Design review of a nanobody against a Streptomyces DUF6907 protein

This site on a DUF6907 domain-containing protein from Streptomyces presents an acidic, uneven surface. Carboxylates lie among prolines and small hydrophobic patches across helices, strands and loops, so a binder has to cover the nonpolar parts without leaving charged groups buried and unpaired.

The target sequence: MTETSLPRPECPQWCATDHEPEMPHAAEEGYLHVSAPYRVHLPSHPELDSDRQRDLTLDVVAMQRPGSAPEPARIELSLQGANSRTDESFAVIAGPLALDQALDQLRQAAAALETWRGLLESRPRGD

The starting nanobody (VHH): QVQLVESGGGLVQPGRSLRLSCAASGYAFSKFAMAWYRQAPGKQRELVASISSRGTTSYADSVKGRFTISRDNGKNTVYLQMNSLKPEDTAVYYCNVGGRDYWGQGTQVTVSS

A model of the two together, with the target as the first chain:
């Protein structure tokens, strides 16, 4: 069987992936382009969650199937456990309408947290 | 923050086995290919084995049939089972996760009588 040259990855400008480990598989599986991640570092509580890292990770992802240009990008959200055993879940944002909806929800979540600020600082006033 | 810790190396006689481990933390492990590389003194680093995100494996000709790469996404760990070790396998072994250009100290494997 004559082997042909494997196609090179066609990295989008935002791709931060070194594709060398993928190259042996690229003829059948293509390449996955992944941006540098943005990590939302949430504080850990020493007693309540000392064993778990609470990072929300966001990155941009695009699949490049064998012989094709990269497909449209999507945003993926994932959670990392404190011991880094697995990615626990993904949320996927594909397209500008989904992004608008996600931003609206995140803004509302931030507002809800601010509304609850007093509950974390307050103590019952028996006086 | 991403951390990679290689372990499992040692001094062994020819024909023996070792299992190397690489544990990754702070990282979305399941979407990336993983690889083991090795570098002997005075030589270039070479790819030894790789495993795709879908579990498909590939090996350098010099280790095919003797080495097995595997991954456990539940433990965020990639392994290299090295059987029938030869003196030519002597090197520092490094793992690479997700195509990141991070090279820690690695783990030394020495195969000698």
């Amino acid at each position: 069987m004559t082997e042909t040259s494997l196609p090179r990855p066609e990295c989008p400008q935002w791709c931060a992936t070194d594709h060398e480990p993928e190259m042996p598989h690229a003829a059948e599986e293509g390449y996955l382009h992944v941006s540098a991640p943005y990590r939302v570092h949430l504080p850990s509580h020493p007693e309540l969650d000392s064993d778990r890292q609470r990072d929300l990770t966001l990155d941009v992802v695009a699949m490049q199937r064998p012989g094709s240009a990269p497909e449209p990008a999507r945003i993926e959200l994932s959670l990392q456990g404190a011991n880094s055993r697995t990615d626990e879940s993904f949320a996927v944002i594909a397209g500008p309408l989904a992004l608008d909806q996600a931003l609206d929800q995140l803004r509302q979540a931030a507002a809800a947290l601010e509304t609850w600020r007093g509950l974390l600082e307050s103590r019952p006033r028996g006086d | 923050q991403v951390q990679l810790v290689e372990s499992g190396g040692g001094l062994v006689q020819p024909g023996r086995s070792l299992r190397l481990s690489c544990a990754a933390s702070g990282y979305a492990f399941s979407k990336f290919a993983m690889a083991w590389y090795r570098q002997a003194p005075g030589k270039q680093r070479e790819l030894v084995a790789s495993i795709s995100s879908r579990g498909t494996t590939s090996y350098a000709d010099s280790v095919k049939g003797r080495f097995t790469i595997s991954r456990d996404n539940g433990k965020n760990t990639v392994y290299l089972q090295m059987n029938s070790l030869k003196p030519e396998d002597t090197a520092v072994y490094y793992c690479n996760v997700g195509g990141r250009d991070y090279w820690g100290q690695g783990t030394q494997v020495t195969v000698s009588s």

Residues are numbered sequentially along each chain, not by an antibody scheme. All structures and effects reported here came from computation, and none was measured.

In the starting model, the binder's CDR1 lay against the target's strands, where binder K31 formed salt bridges with target D59 and E76. CDR2 met the helical stretch around target H25 and E29. Each round changed the best design so far, called the incumbent.

Round 1. R100->W, in CDR3, brought a large predicted loss, and the starting design remained the incumbent. The arginine had only grazed target A16, A36 and P37, yet with tryptophan the complex could not be placed with confidence. Such light contacts did not explain the loss, though a bulky, neutral ring may suit this acidic surface less well than a flexible cation.

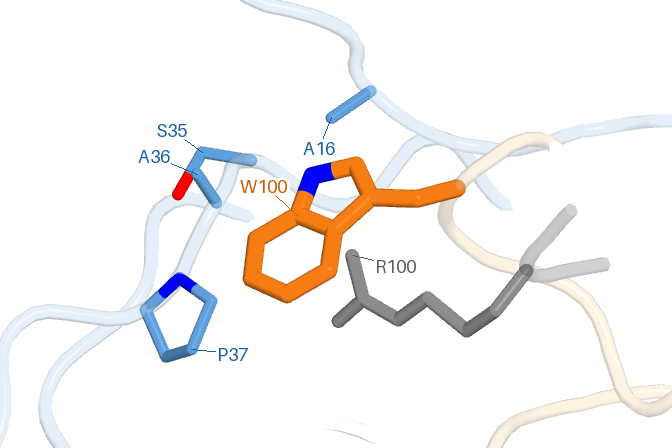
R100->W near target A16, S35, A36 and P37, with the old side chain in gray, the new one in orange and target residues in blue. Dashes in these pictures mark polar contacts in a single prediction; the text counts only contacts that most of the models share.

Round 2. G99->P, in CDR3, made the modelled interaction stronger and was carried forward. The glycine had brushed target T17 and D18, and the proline added only a light touch on A16. The clearer difference was next door, where binder R100 gained a backbone-to-backbone hydrogen bond with target A16 and packed against T17 and D18. Replacing a flexible glycine may have steadied CDR3 against this target loop.

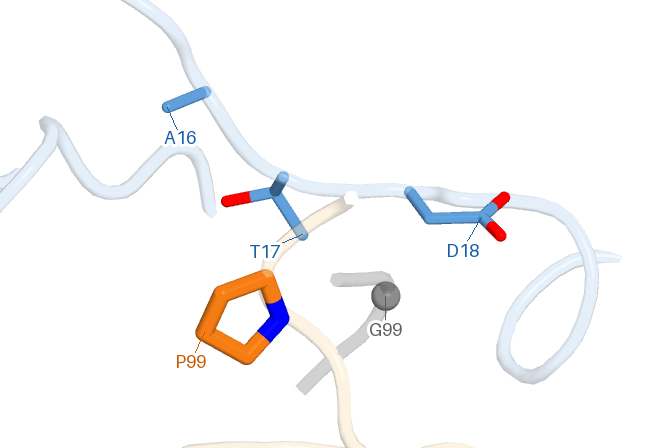
G99->P beside target A16, T17 and D18, with the old binder laid onto the new pose.

Round 3. A28->V, in CDR1, left the modelled interaction essentially unchanged and was not kept. The alanine had rested against target Q80 and D87, with a backbone hydrogen bond to Q80. Valine retained only the packing on Q80, so its extra bulk found no new partner.

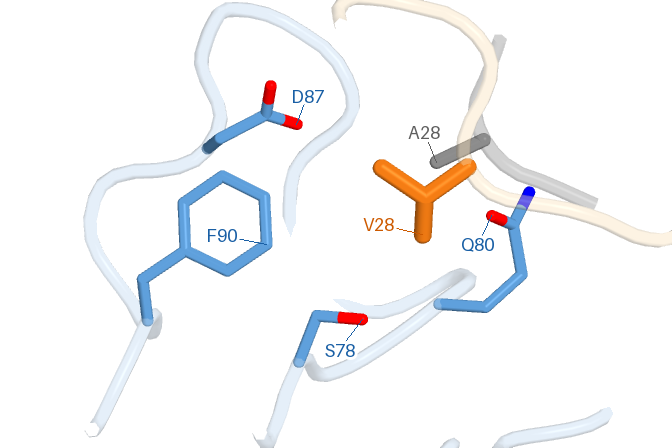
A28->V among target S78, Q80, D87 and F90.

Round 4. F32->W + A33->L + T56->S, spanning CDR1 and CDR2, made the modelled interaction much weaker, and the incumbent stood. Binder F32 had packed on target T17 and V34, and binder A33 on target P21 and E22. Binder T56 had lain against target H25 and hydrogen-bonded to E29. No reliable pose emerged for the variant. Enlarging adjacent side chains that already met the target could have crowded the interface, but no single change could be blamed.

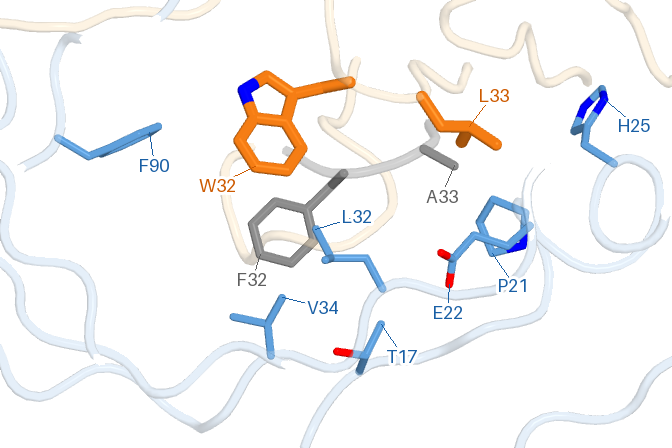
A33->L and F32->W with target T17, P21, E22, H25, L32, V34 and F90.

Round 5. S52->G, in CDR2, gave a predicted loss and was dropped. The serine had packed on target H25 and hydrogen-bonded to E29, whereas glycine offered just a backbone hydrogen bond to H25. The backbones of binder S53 and R54 picked up bonds to target E29, and binder Y27 gained one to target D59. These apparently did not make up for a small hydroxyl side chain able to serve both the histidine and the carboxylate.

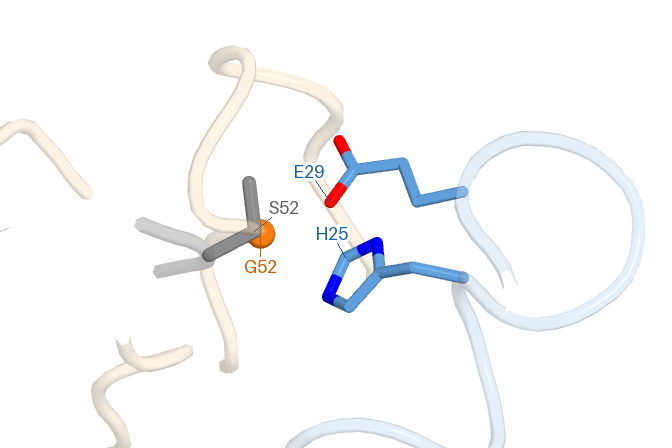
S52->G next to target H25 and E29.

Round 6. I51->Q + S58->T + G98->S, in CDR2 and CDR3, produced a large predicted loss and went no further. Binder I51 had scarcely reached target H25, binder S58 had packed on target P24, and binder G98 had shared a backbone-to-backbone hydrogen bond with target D18. The model found no convincing arrangement for the variant, leaving the contribution of each change unknown.

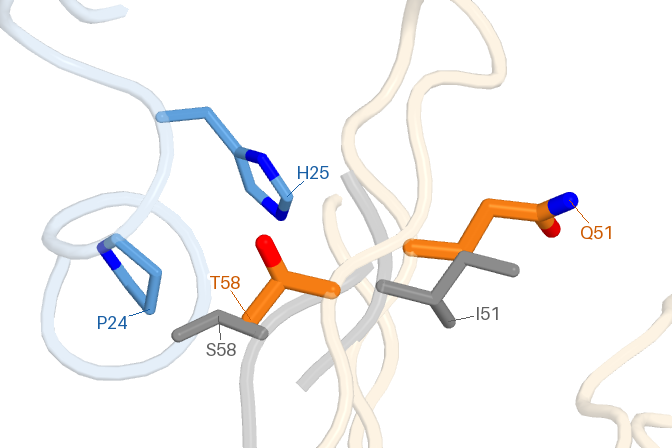
S58->T and I51->Q near target P24 and H25.

Round 7. With A28->V + T56->S + N96->K, one in each CDR, the modelled interaction got stronger, and this design became the incumbent. The asparagine had only skimmed target D18 and P21, while the lysine packed on both and formed a salt bridge with D18. Binder S56 kept the hydrogen bond to target E29 but gave up threonine's packing on H25. Binder V28 again packed only on target Q80, and binder K31 lost its packing on target V34. The new charge pair was the most plausible source of the gain, although N96->K was not tested alone.

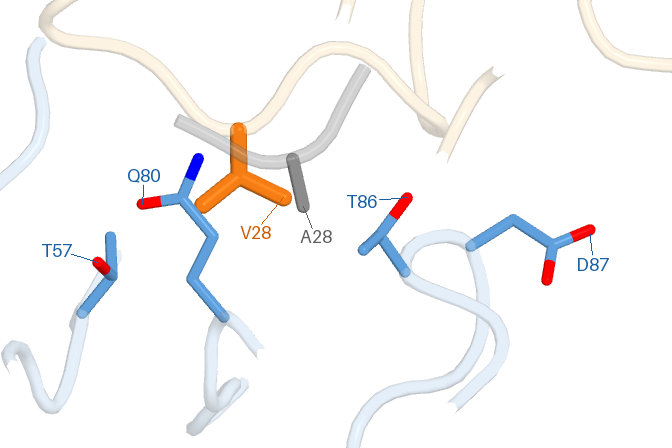
A28->V with target T57, Q80, T86 and D87.

Round 8. Y27->K, in CDR1, made no appreciable predicted difference, so tyrosine stayed. Its ring had packed on target P37, and it had hydrogen-bonded to the backbone of target S35. Lysine made only glancing contact with target P37, R39 and Q80. The tyrosine's contacts seemed dispensable, and the added positive charge found no acidic partner here.

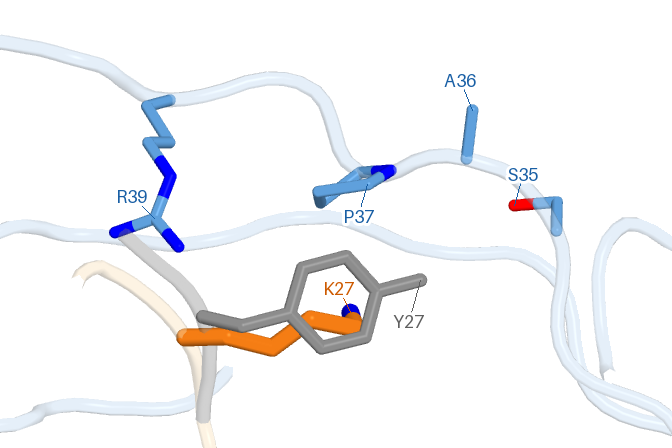
Y27->K beside target S35, A36, P37 and R39.

Round 9. V28->A, a reversion in CDR1, was predicted to be neutral and was not adopted. Packing on target Q80 faded to light contact with S78 and Q80, while binder K31 regained its packing on target V34. Together with round 3, this suggested that valine had contributed little to the gain in round 7.

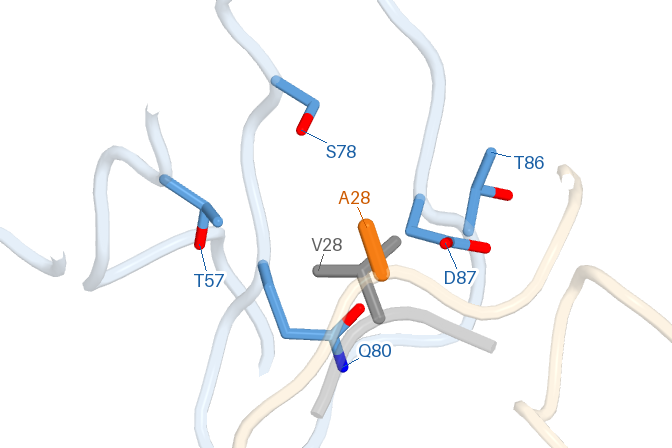
V28->A among target T57, S78, Q80, T86 and D87.

Round 10. S58->K, in CDR2, left the modelled interaction about as strong as before, and the incumbent was retained. Lysine kept serine's packing on target P24, extended it to H25 and formed a salt bridge with E28. Binder R54 also gained a salt bridge with target E29, while framework Y37 of the binder lost a hydrogen bond to target E20. The new charge pairs may have been too exposed to water to add much, or were offset by the lost bond.

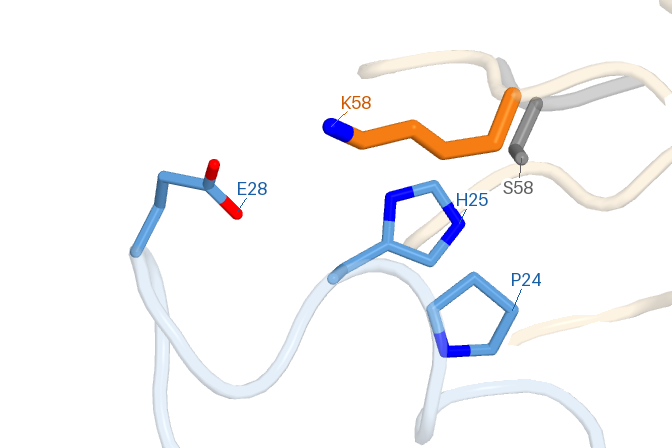
S58->K with target P24, H25 and E28.

Round 11. V28->P, in CDR1, gave neither a predicted gain nor a loss, and valine remained. In place of packing on target Q80, proline lightly touched T57, S78 and Q80, and binder K31 settled against target L32 and V34. With alanine, valine and proline all comparable, this position appeared indifferent among small nonpolar residues.

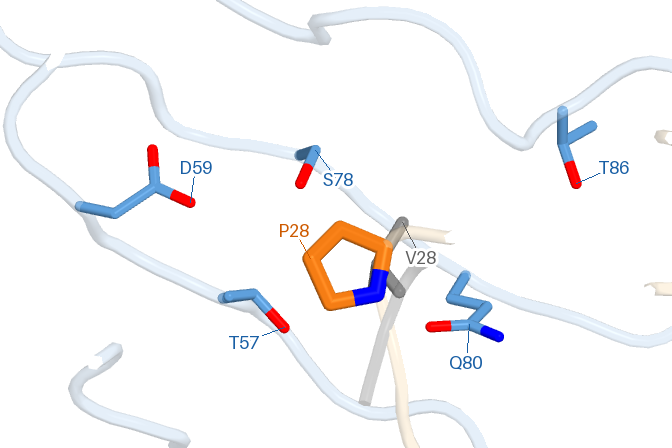
V28->P near target T57, D59, S78, Q80 and T86.

Round 12. K31->N, in CDR1, made the modelled interaction far weaker and was discarded. The lysine's salt bridges with target D59 and E76 disappeared, and the binder took a different pose in which the asparagine merely brushed target T86. A short, neutral amide cannot balance these carboxylates, which suggested that the lysine had anchored the binder's orientation.

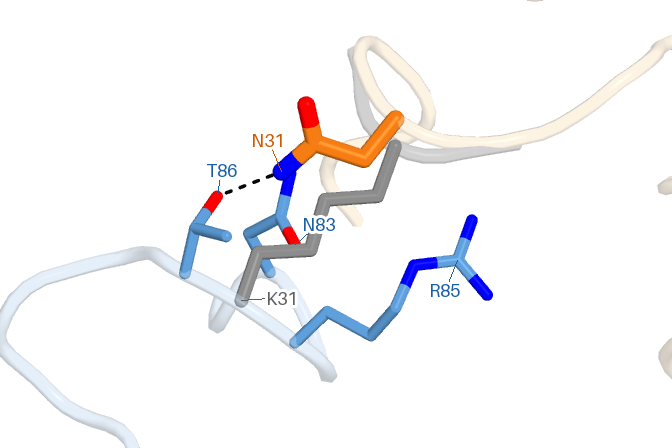
K31->N near target N83, R85 and T86, with the old binder laid onto the new pose.

Round 13. G98->Q, in CDR3, led to a large predicted loss, and glycine stayed. The backbone-to-backbone hydrogen bond with target D18 gave way to glutamine packing on T17. Binder R100 also lost its hydrogen bond to the backbone of target C15 and its packing on A16. A side chain here probably obstructed the close approach of the backbones, which would also fit the loss in round 6, when serine occupied this position.

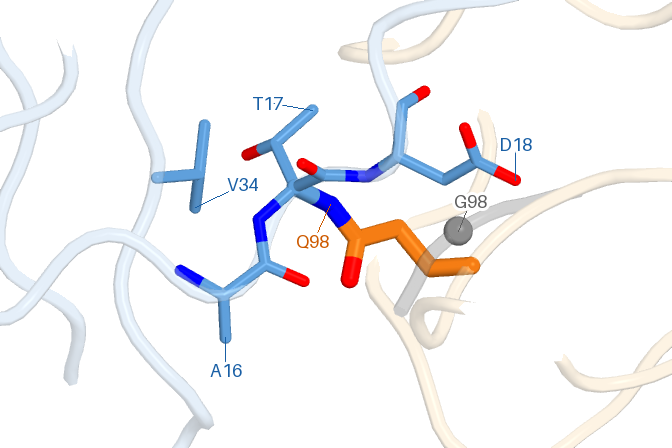
G98->Q beside target A16, T17, D18 and V34.

Round 14. I51->Q, in CDR2, had no evident effect on the modelled interaction and was not carried forward. Both side chains only grazed target H25, though binder Y37 lost its packing on target E20. This tolerance pointed to G98->S or S58->T as the trouble in round 6, with G98->S the likelier after round 13.

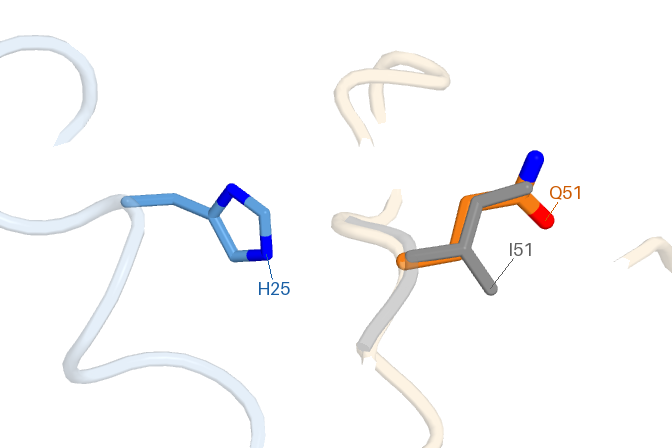
I51->Q near target H25.

Round 15. K31->R + A33->Y + S50->R, across CDR1 and CDR2, weakened the modelled interaction sharply, so the incumbent held. Binder K31 had paired with target D59 and E76, binder A33 had sat against target P21 and E22, and binder S50 had hydrogen-bonded to target H25. The variant yielded no trustworthy pose. Arginine preserved the charge at position 31, but every replacement was larger, so crowding was a reasonable guess that could not be pinned on any one of them.

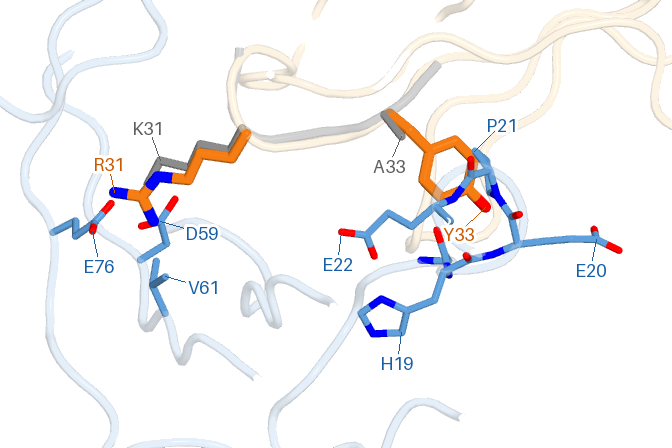
K31->R and A33->Y with target D18, E20, P21, E22, D59 and E76, the variant laid onto the earlier design's pose.

Round 16. S56->G, in CDR2, left the predicted strength level and was not kept. Serine's hydrogen bond to target E29 was lost, and glycine came only lightly into contact with H25 and E29. Unlike the matching change at binder position 52, removing this hydroxyl cost little, perhaps because S52 was still there to engage the same carboxylate.

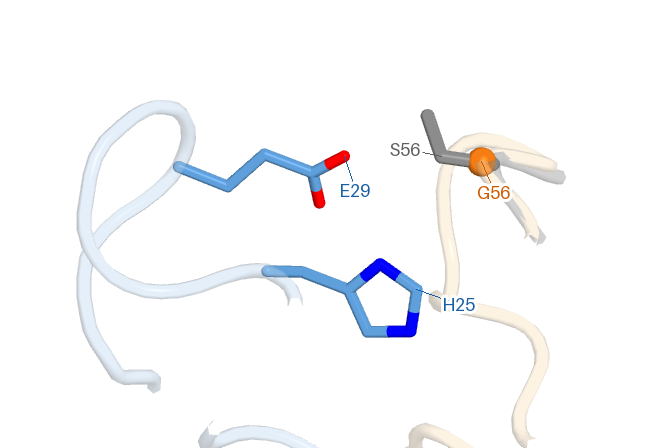
S56->G next to target H25 and E29.

Round 17. F32->W + S50->L + S52->D, in CDR1 and CDR2, resulted in a large predicted loss and was set aside. Binder F32 had packed on target T17 and V34, binder S50 had hydrogen-bonded to target H25, and binder S52 had contacted both H25 and E29. No pose could be assigned with confidence. Leucine removed a hydroxyl, aspartate would have faced the like charge of target E29, and tryptophan had also featured in the loss of round 4. Any of these could have contributed.

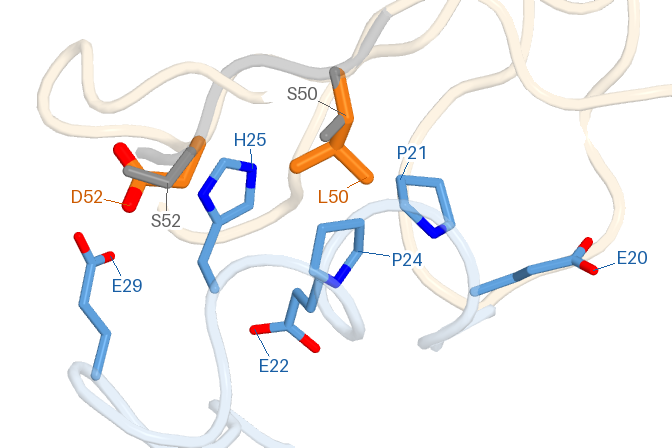
S50->L and S52->D with target E20, P21, E22, P24, H25 and E29, the variant laid onto the earlier design's pose.

Round 18. P99->Y, in CDR3, delivered a predicted gain and became the incumbent. Proline had only skirted target A16 and D18, whereas tyrosine packed on A16, A36 and P37. Binder V28 gained packing on target D87, and binder K31 on target V34. Meanwhile binder Y37 lost its hydrogen bond to target E20, binder K96 its packing on target D18, and binder R100 its bond to the backbone of target C15. The ring probably outweighed these losses by covering a small hydrophobic patch while still leaving the loop less flexible than glycine had.

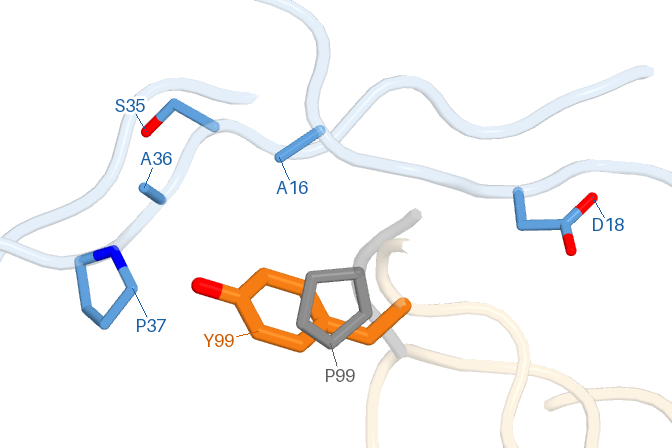
P99->Y with target A16, D18, S35, A36 and P37.

The design from round 18 was the best overall, carrying A28->V + T56->S + N96->K + G99->Y relative to the start. Its modelled interaction was far stronger than the starting design's, although the predicted interface was only moderately confident.

The final sequence: QVQLVESGGGLVQPGRSLRLSCAASGYVFSKFAMAWYRQAPGKQRELVASISSRGSTSYADSVKGRFTISRDNGKNTVYLQMNSLKPEDTAVYYCKVGYRDYWGQGTQVTVSS

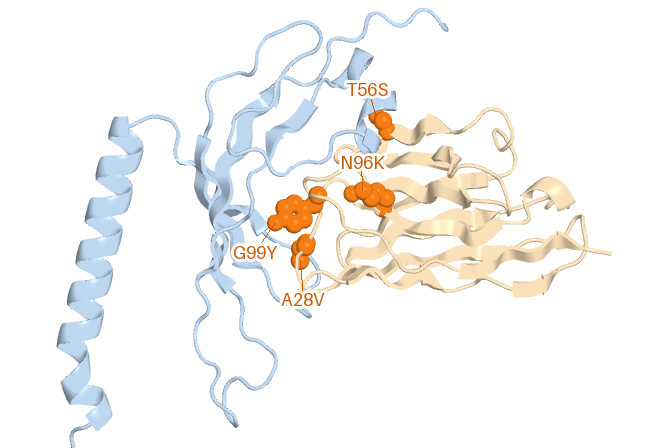
The final complex, with the target in pale blue, the binder in pale orange and the side chains that differ from the start as orange spheres.

For this target, the predictions favored positive charge at particular places. The clearest was binder K31 against target D59 and E76. Binder K96 against target D18 probably helped too, though it was never isolated, while lysine at binder position 27 or 58 added nothing. In CDR3 they favored glycine at 98 for backbone pairing with target D18, an aromatic ring at 99 over target A16, A36 and P37, and arginine over tryptophan at 100. In CDR2 they favored a small hydroxyl side chain at 52, serving target H25 and E29. Binder positions 27, 28, 51, 56 and 58 tolerated the single changes tried.

The predictions argued against removing the charge at binder position 31, adding a side chain at 98 or stripping the one at 52. They also favored keeping binder F32 on target T17 and V34, A33 on target P21 and E22, and S50 at target H25. Every variant that enlarged any of those residues brought a large predicted loss, but always alongside other changes, so that caution was less firmly established.